Researcher: A tyrosine on one of the target's strands sits beside a helical face of a methyltransferase from Pithovirus LCPAC404, and our nanobody spans both features. Numbering runs sequentially along each chain.

The target, possibly one domain of the protein: MFTEDWYPNDQIINLVNLLQKTTDLSGAIIEIGCWEGKSTTYLAKGAYPETVICNDTWLGNVAESQISGQEHITEKLLRERDVYKCFLENMKKETQNNFLVVKEDCLKWLPTLKTPVKFCHIDASHEYESVNATIKLLLPLMVKGGILCGDDFLNSNMGRSDLHGGVERAVRENLPGFNHINNLWYWKKT

The starting nanobody: QVQLQESGGGLVQAGGSLRLSCAASGRLSDGSRVGWYRQAPGKERELVATIYVLDITEYADSVRGRFTIARDNAKNTVYLQMNSLNPEDTAVYYCNAVRFDFFEGKENTYWGQGTQVTVSS

Backbone model:
Amino acid sequence: MFTEDWYPNDQIINLVNLLQKTTDLSGAIIEIGCWEGKSTTYLAKGAYPETVICNDTWLGNVAESQISGQEHITEKLLRERDVYKCFLENMKKETQNNFLVVKEDCLKWLPTLKTPVKFCHIDASHEYESVNATIKLLLPLMVKGGILCGDDFLNSNMGRSDLHGGVERAVRENLPGFNHINNLWYWKKT
Amino acid sequence: QVQLQESGGGLVQAGGSLRLSCAASGRLSDGSRVGWYRQAPGKERELVATIYVLDITEYADSVRGRFTIARDNAKNTVYLQMNSLNPEDTAVYYCNAVRFDFFEGKENTYWGQGTQVTVSS
Repeated sequence: MFTEDWYPNDQIINLVNLLQKTTDLSGAIIEIGCWEGKSTTYLAKGAYPETVICNDTWLGNVAESQISGQEHITEKLLRERDVYKCFLENMKKETQNNFLVVKEDCLKWLPTLKTPVKFCHIDASHEYESVNATIKLLLPLMVKGGILCGDDFLNSNMGRSDLHGGVERAVRENLPGFNHINNLWYWKKT
Repeated sequence: QVQLQESGGGLVQAGGSLRLSCAASGRLSDGSRVGWYRQAPGKERELVATIYVLDITEYADSVRGRFTIARDNAKNTVYLQMNSLNPEDTAVYYCNAVRFDFFEGKENTYWGQGTQVTVSS
């Protein structure tokens, strides 16, 4: 049930094209940050018959901003289930079910991952420390010719504390030779 | 170098159908898109339809529902099925392919020679 918001834009098209440049490589295909599965469904379609590993907590980023407004655990569980259920329904409806779920914080999960990675799309956190840590954990897993990419590159920090400014900084510091097309940044391991 | 060979144009009565073909002489690898443009006399060239990765398609509003773009990867060919033609569809139709190298940041654009479509009233 796609709305206009779900129709692929140029960034989604570019993302799938980048994925398909890794077809001849061996390694895992990962998305970190899936939410309802908009980009994830297209990655799974483009990767078929290969499996996409889908990593998200499905808790959103709201928990850190609601210190004074602590909710009942039941309400948190219902919100989590709604988004995660929506993700699963979208994946089952729109793909050939060529995916696996890792319902965990990527900073806890990635240190346990021993599989070489040929493609990873990062779209979970916009703050420098999280993105920086995620990139550093992925780098030793990346195969030669593999592609690391993500969203939110073009965020301005000009006089503001903004989560999006952290992405550009983390990418520039860790990934020499990266490229970007608007908000989509990408890098090939040489 | 990619070369595009167009065929299927001609004269057709209003309400009729034509199928245009665009055969590529070189492999259109990942990152390519293929489209059809048209140019009527005295008008600017306009996009008609585009096909992207995963056979995702876009259409101009003036042709939506009447025209269908499709790809046959085995033949390295893109088709434009044109139904319910009317005199306003009269134009030279051009096949266009764009190949983008993500890592060199280079875009290569290829055009066919054009094929005339004429719709008589």

Modeller: All the structures and outcomes here are computed, and none is measured.

Researcher: Binder Asp30 in CDR1 grazes target Lys21, and Ile56 in CDR2 rests on target Pro8 and Tyr42. Does D30E with I56Y gain or lose affinity?

Modeller: It loses a great deal of predicted affinity. No reliable pose emerges, so the cause is unclear.

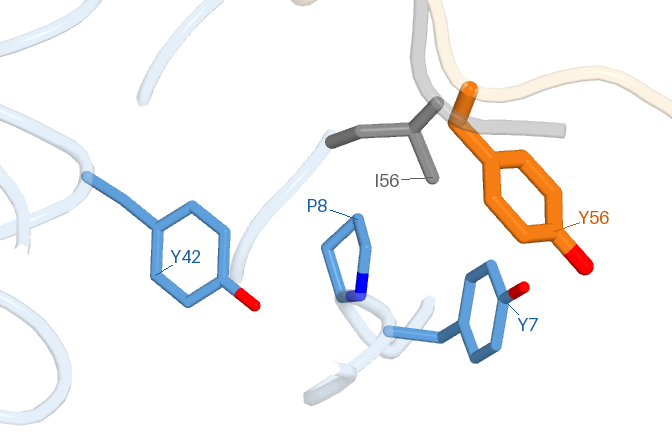
I56Y near target Tyr7, Pro8 and Tyr42, with old side chains gray, new ones orange and target residues blue. The close-ups each come from a single predicted structure, whose polar contacts are dashed; the text counts only contacts that most of the models share.

Researcher: I'm tempted to drop D30L, Y52D, I56P and F103L. Binder Tyr52 contacts target Ile13, and Phe103 in CDR3 contacts target Ile147, Tyr186 and Lys188. Would I miss a better variant?

Modeller: No, predicted binding declines. The pose is uncertain, and no single mutation can be blamed.

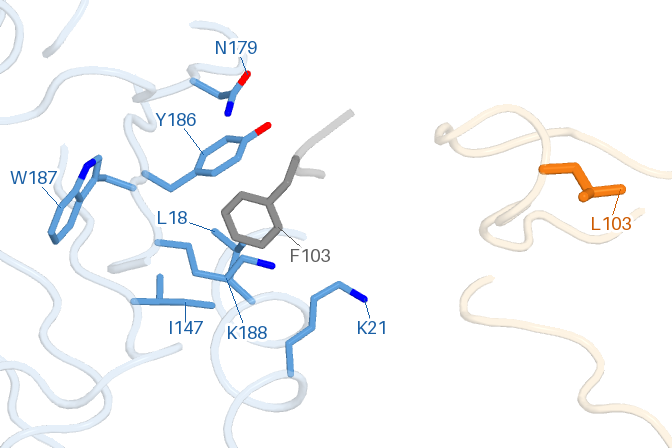
F103L overlaid on the earlier pose, near target Ile147, Tyr186 and Lys188.

Researcher: Binder Phe102 lies among target Asn14, Asn17, Leu18, Lys21, Ile181 and Tyr186, with a backbone hydrogen bond to that tyrosine. Does F102M with F103V raise binding?

Modeller: It lowers predicted binding and leaves the pose unresolved. Removing both rings may leave this surface poorly filled.

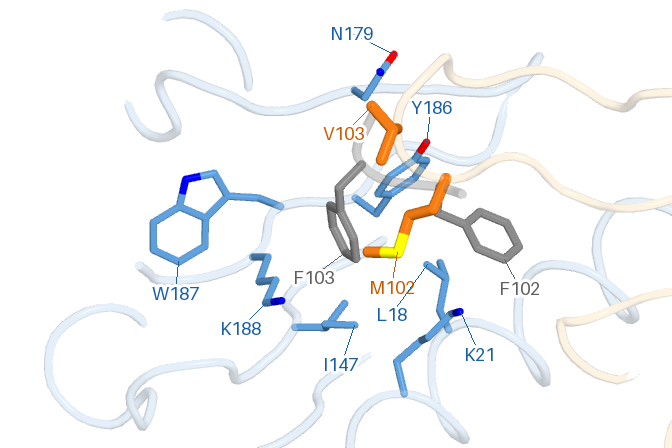
F102M and F103V near target Leu18, Ile147 and Tyr186.

Researcher: How does F103I alone, replacing the ring against target Tyr186, affect affinity?

Modeller: Predicted affinity falls, with no dependable pose. Isoleucine is also hydrophobic, so the site probably needs a ring's reach or flat face.

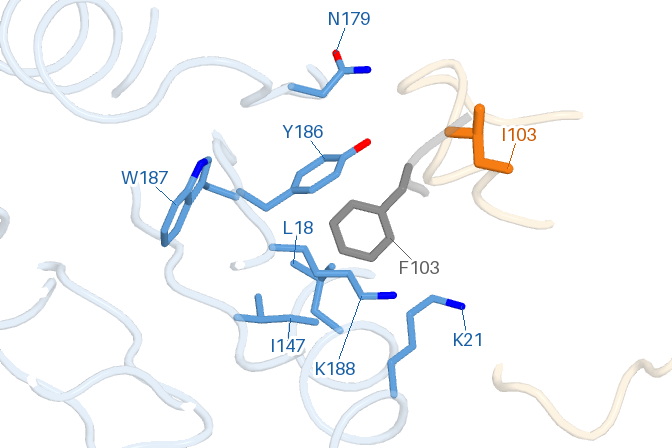
F103I near target Ile147, Tyr186 and Lys188.

Researcher: F102Y alters the ring beside target Asn14 and Asn17. Can I drop it?

Modeller: No, keep it; it is predicted to bind better and becomes the current lead. The pose shifts, and Tyr102 retains the old contacts while hydrogen-bonding to both asparagines. Its hydroxyl likely suits the polar edge of this partly hydrophobic pocket.

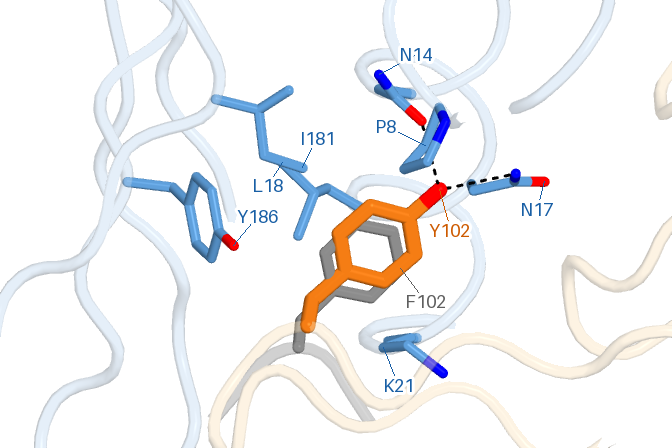
F102Y among target Asn14, Asn17, Leu18 and Tyr186.

Researcher: Binder Tyr52 now leans on target Trp6 and Ile13. Does Y52K raise binding?

Modeller: No, it lowers predicted binding. Lys52 finds no stable partner, the pose moves, and binder Gly31 loses its backbone hydrogen bond to target Asn17. Binder Arg27 and Asp30 gain salt bridges to target Asp24 and Lys21, which apparently cannot replace the ring's packing.

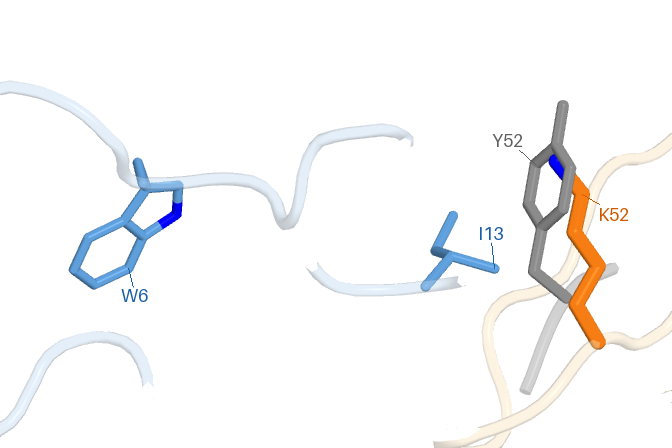
Y52K beside target Trp6 and Ile13.

Researcher: Binder Val53 contacts target Ile13, Val16 and Asn17, and Phe103 now also reaches target Leu18. What do G31N, Y52L, V53D and F103L do to affinity?

Modeller: Predicted affinity drops sharply, without a trustworthy pose. Placing a charge against hydrophobic helix residues is one possible cause among several.

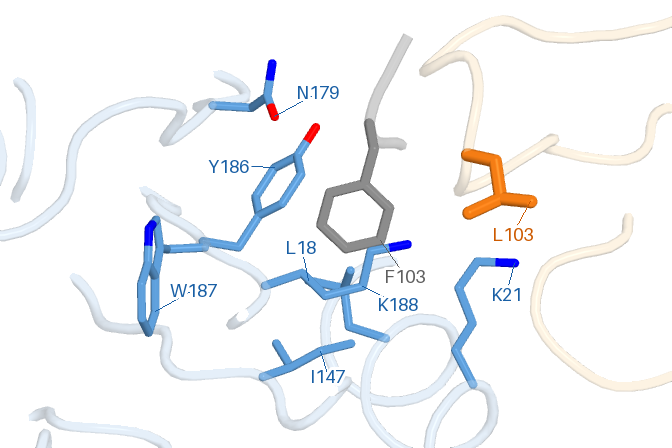
F103L overlaid on the earlier pose, near target Leu18, Ile147 and Tyr186.

Researcher: Binder Ser29 skims target Gln20, and Ile56 rests on target Tyr42. Would dropping S29N, Y52F, I56Y and Y102S cost me a better binder?

Modeller: No, predicted binding is far weaker and the pose unsettled. Serine probably cannot fill Tyr102's pocket, though the other mutations may contribute.

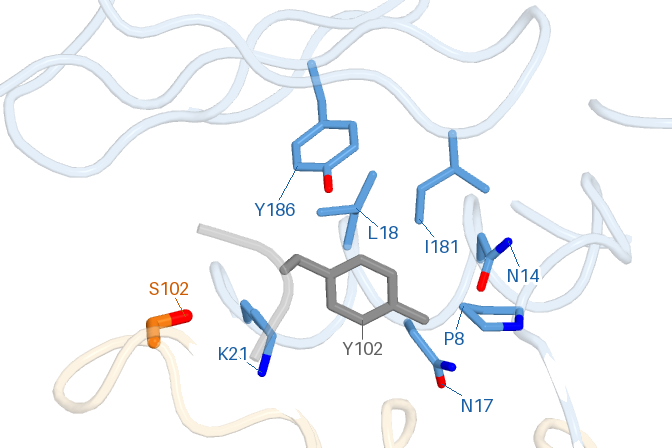
Y102S overlaid on the earlier pose, near target Asn14, Asn17 and Tyr186.

Researcher: Binder Arg33 lies against target Trp6, and Gly31 bonds to target Asn17. Do G31I, R33K, Y102F and F103W raise binding?

Modeller: They lower predicted binding. In a shifted pose, Trp103 adds target Trp187 and Phe102 adds a backbone hydrogen bond to target Asn179, but Ile31 and Lys33 make no lasting contact. Both asparagine bonds from position 102 disappear, which may outweigh the gains.

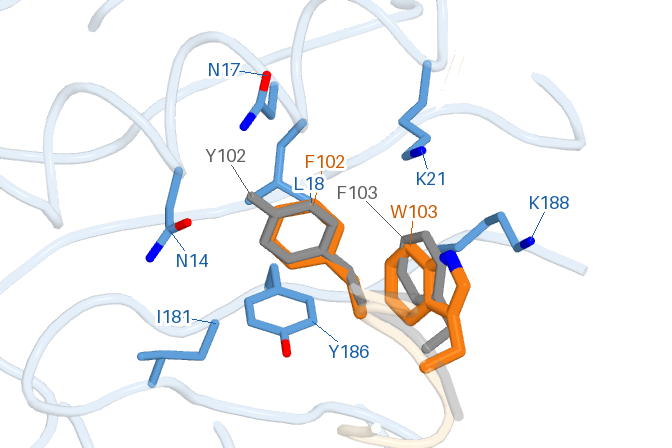
Y102F and F103W near target Asn14, Asn17, Tyr186 and Lys188.

Researcher: Binder Leu54 nestles against target Val16, Tyr42, Lys45 and Gly46. Do S29R, L54K, I56S and Y102G gain or lose affinity?

Modeller: They lose heavily in the prediction, and no pose is convincing. Stripping hydrophobic side chains from both CDR2 and CDR3 is a plausible reason.

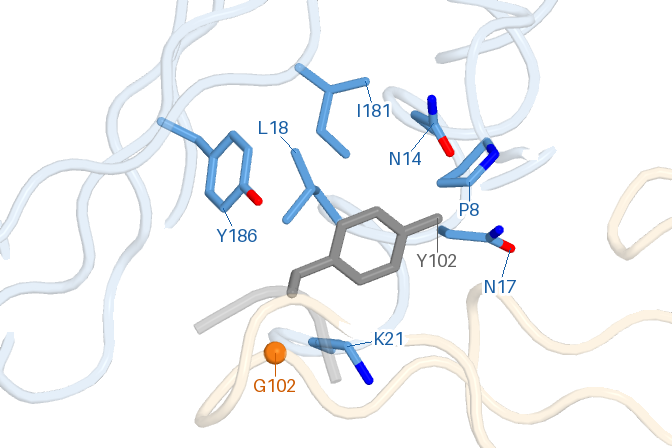
Y102G overlaid on the earlier pose, near target Leu18, Ile181 and Tyr186.

Researcher: S29T changes a residue that only brushes target Gln20. Would I miss anything by dropping it?

Modeller: No, it is predicted to bind about the same, so the current lead stands. Thr29 remains peripheral. Binder Asp30 gains a salt bridge to target Lys21, while Gly31 loses its bond to target Asn17.

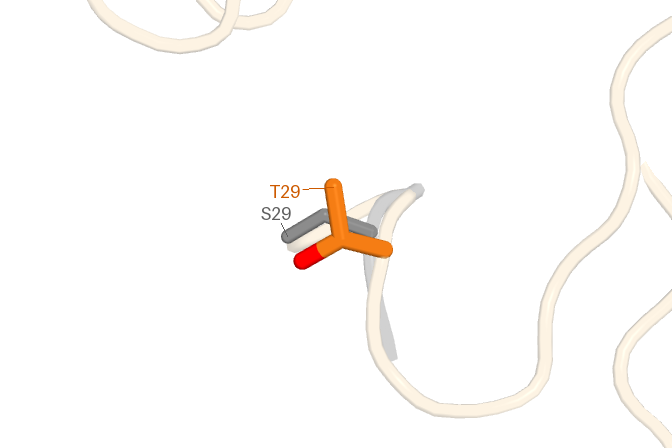
S29T, with no target residue close enough to draw.

Researcher: G31P, R33T, Y102F and F103R alter CDR1's contacts with target Asn17 and Trp6, plus both residues against target Tyr186. Does binding rise?

Modeller: No, predicted binding falls steeply. The nanobody shifts: Pro31 meets target Asn17, Thr33 grazes target Ile13, and Arg103 hardly reaches target Asn179. Phe102 lacks the asparagine bonds. Binder Glu58 and Phe100 gain contacts, seemingly too little to offset the weakened CDR3 grip.

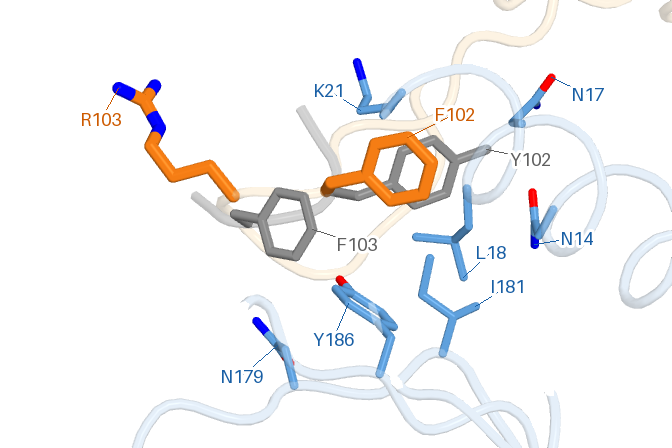
Y102F and F103R near target Asn17, Asn179 and Tyr186.

Researcher: I56L and F103S replace residues against target Tyr42 and Tyr186, respectively. What happens to affinity?

Modeller: Predicted affinity plunges, and the pose is doubtful. Losing the ring at 103 is the likelier cause, given F103I.

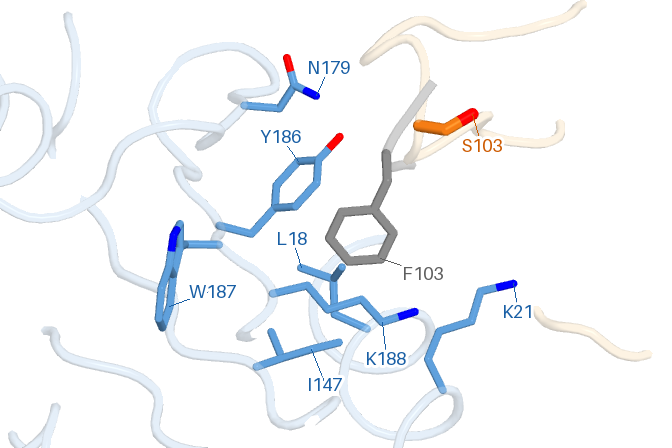
F103S near target Ile147, Tyr186 and Lys188.

Researcher: Should I drop L54I with F103N, which change the contacts at target Val16 and Ile147?

Modeller: Yes, predicted binding is much weaker. In the altered pose, Ile54 keeps its neighbours except target Tyr42, while Asn103 makes only a backbone hydrogen bond to target Asn179. Binder Tyr102 loses both asparagine bonds, suggesting it depends on its neighbour for positioning.

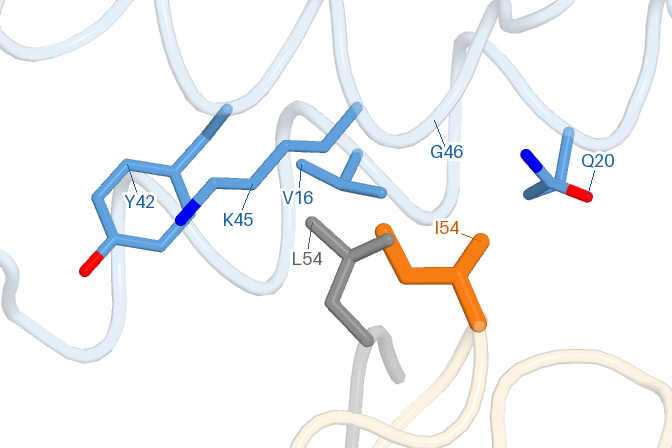
L54I near target Val16, Tyr42, Lys45 and Gly46.

Researcher: G31D replaces the glycine bonded to target Asn17, and F103I the ring on target Tyr186. Together, do they raise binding?

Modeller: They greatly lower predicted binding. The pose shifts, and binder Asp31 and Arg33 form salt bridges to target Lys21 and Asp10. But Ile103 only skims target Asn179, and Tyr102 leaves target Asn14. Again, charge pairs seem a poor substitute for aromatic packing.

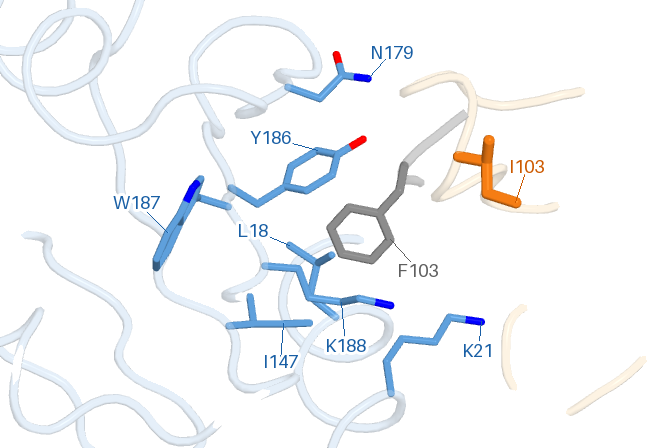
F103I near target Ile147, Asn179 and Tyr186.

Researcher: Binder Ser32 has no consistent contact, and Arg33 rests on target Trp6. Does S32N with R33G gain or lose affinity?

Modeller: It gains predicted affinity and becomes the current lead. The pose adjusts, Asn32 lightly touches target Ile13, Asn14 and Asn17, Gly33 has no steady contact, and Gly31 loses its hydrogen bond. These contacts don't explain the gain.

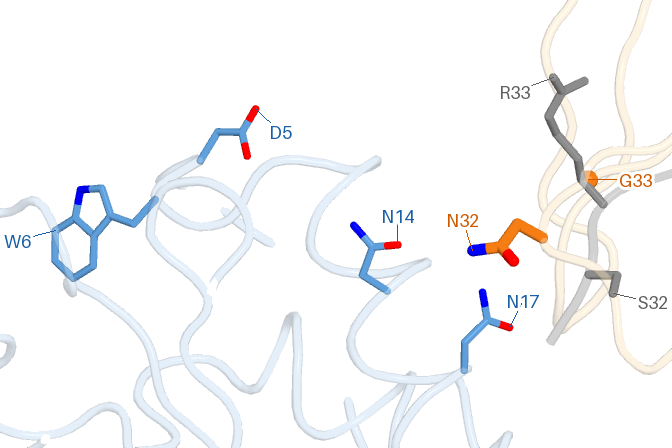
S32N and R33G near target Trp6, Asn14 and Asn17.

Researcher: Binder Gly31 now just grazes target Asn17, Glu58 and Lys106 have no regular partners, and Phe103 still lies against target Tyr186. Would dropping G31I, E58D, F103W and K106I mean missing a better binder?

Modeller: Yes, predicted binding improves, and all four carry forward. Trp103 keeps the phenylalanine's contacts and adds target Trp187, while binder Asp30 pairs with target Lys21. The other three new residues make no steady contact. The larger ring may help, but no variant isolates it, and G31I and F103W also appeared in a weaker variant lacking Tyr102.

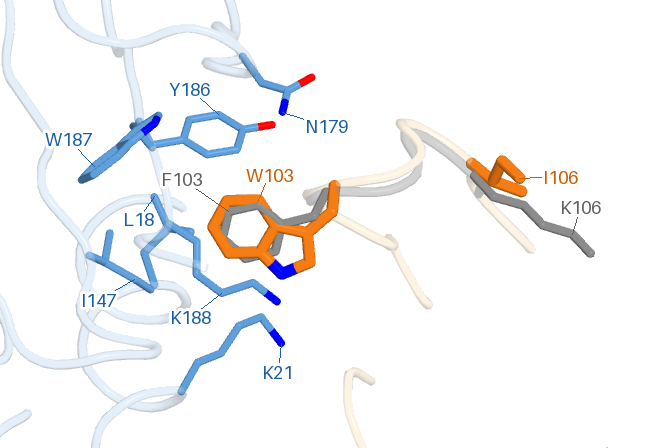
F103W and K106I, with target Ile147, Tyr186, Trp187 and Lys188.

Researcher: Binder Val53, Leu54 and Ile56 cover target Ile13, Val16 and Tyr42, and Tyr102 bonds to both asparagines. Do V53I, L54V, I56V and Y102N raise binding?

Modeller: No, predicted binding is far lower. CDR2 stays in contact, and Asn102 hydrogen-bonds to target Asn17 and the backbone of Asn14, but loses target Lys21 and Ile181. Binder Phe100 also leaves target Ile181, and Trp103 trades target Trp187 for Lys21. Hydrogen bonds without the ring seem insufficient, though the CDR2 mutations may contribute.

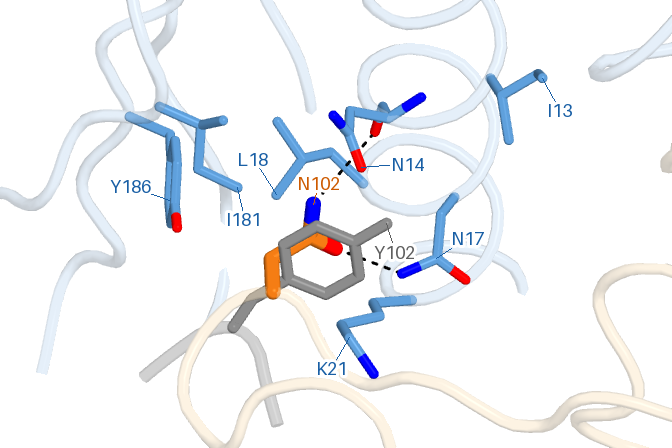
Y102N among target Asn14, Asn17, Leu18 and Tyr186.

Researcher: Which design is best overall?

Modeller: The one carrying G31I, S32N, R33G, E58D, F102Y, F103W and K106I. It is predicted to bind far better than the start, with a confidently modelled interface.

Its sequence: QVQLQESGGGLVQAGGSLRLSCAASGRLSDINGVGWYRQAPGKERELVATIYVLDITDYADSVRGRFTIARDNAKNTVYLQMNSLNPEDTAVYYCNAVRFDYWEGIENTYWGQGTQVTVSS

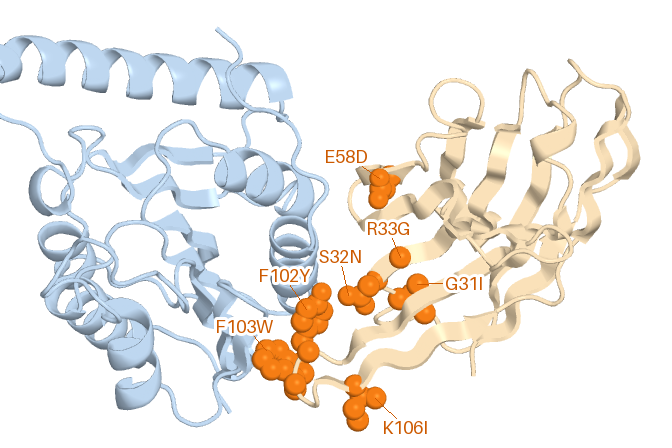
The final complex, target pale blue and binder pale orange, with mutated side chains as orange spheres.

Researcher: What does this target want from a binder?

Modeller: The predictions favor two adjacent CDR3 aromatics against target Tyr186. At binder position 102, tyrosine fills the pocket by target Leu18 and Ile181 while bonding to Asn14 and Asn17. Position 103 suits phenylalanine or tryptophan, reaching target Ile147 and Lys188. Binder Phe100 adds packing on target Ile181.

In CDR2, they favor Tyr52 on target Ile13, and aliphatic residues at 53, 54 and 56 over target Ile13, Val16 and Tyr42, although those three never change alone. CDR1 looks more tolerant, with Asp30 pairing with target Lys21. The predictions argue against non-aromatic residues at 102 or 103, charges in the hydrophobic CDR2 patch, and giving up ring packing for peripheral salt bridges.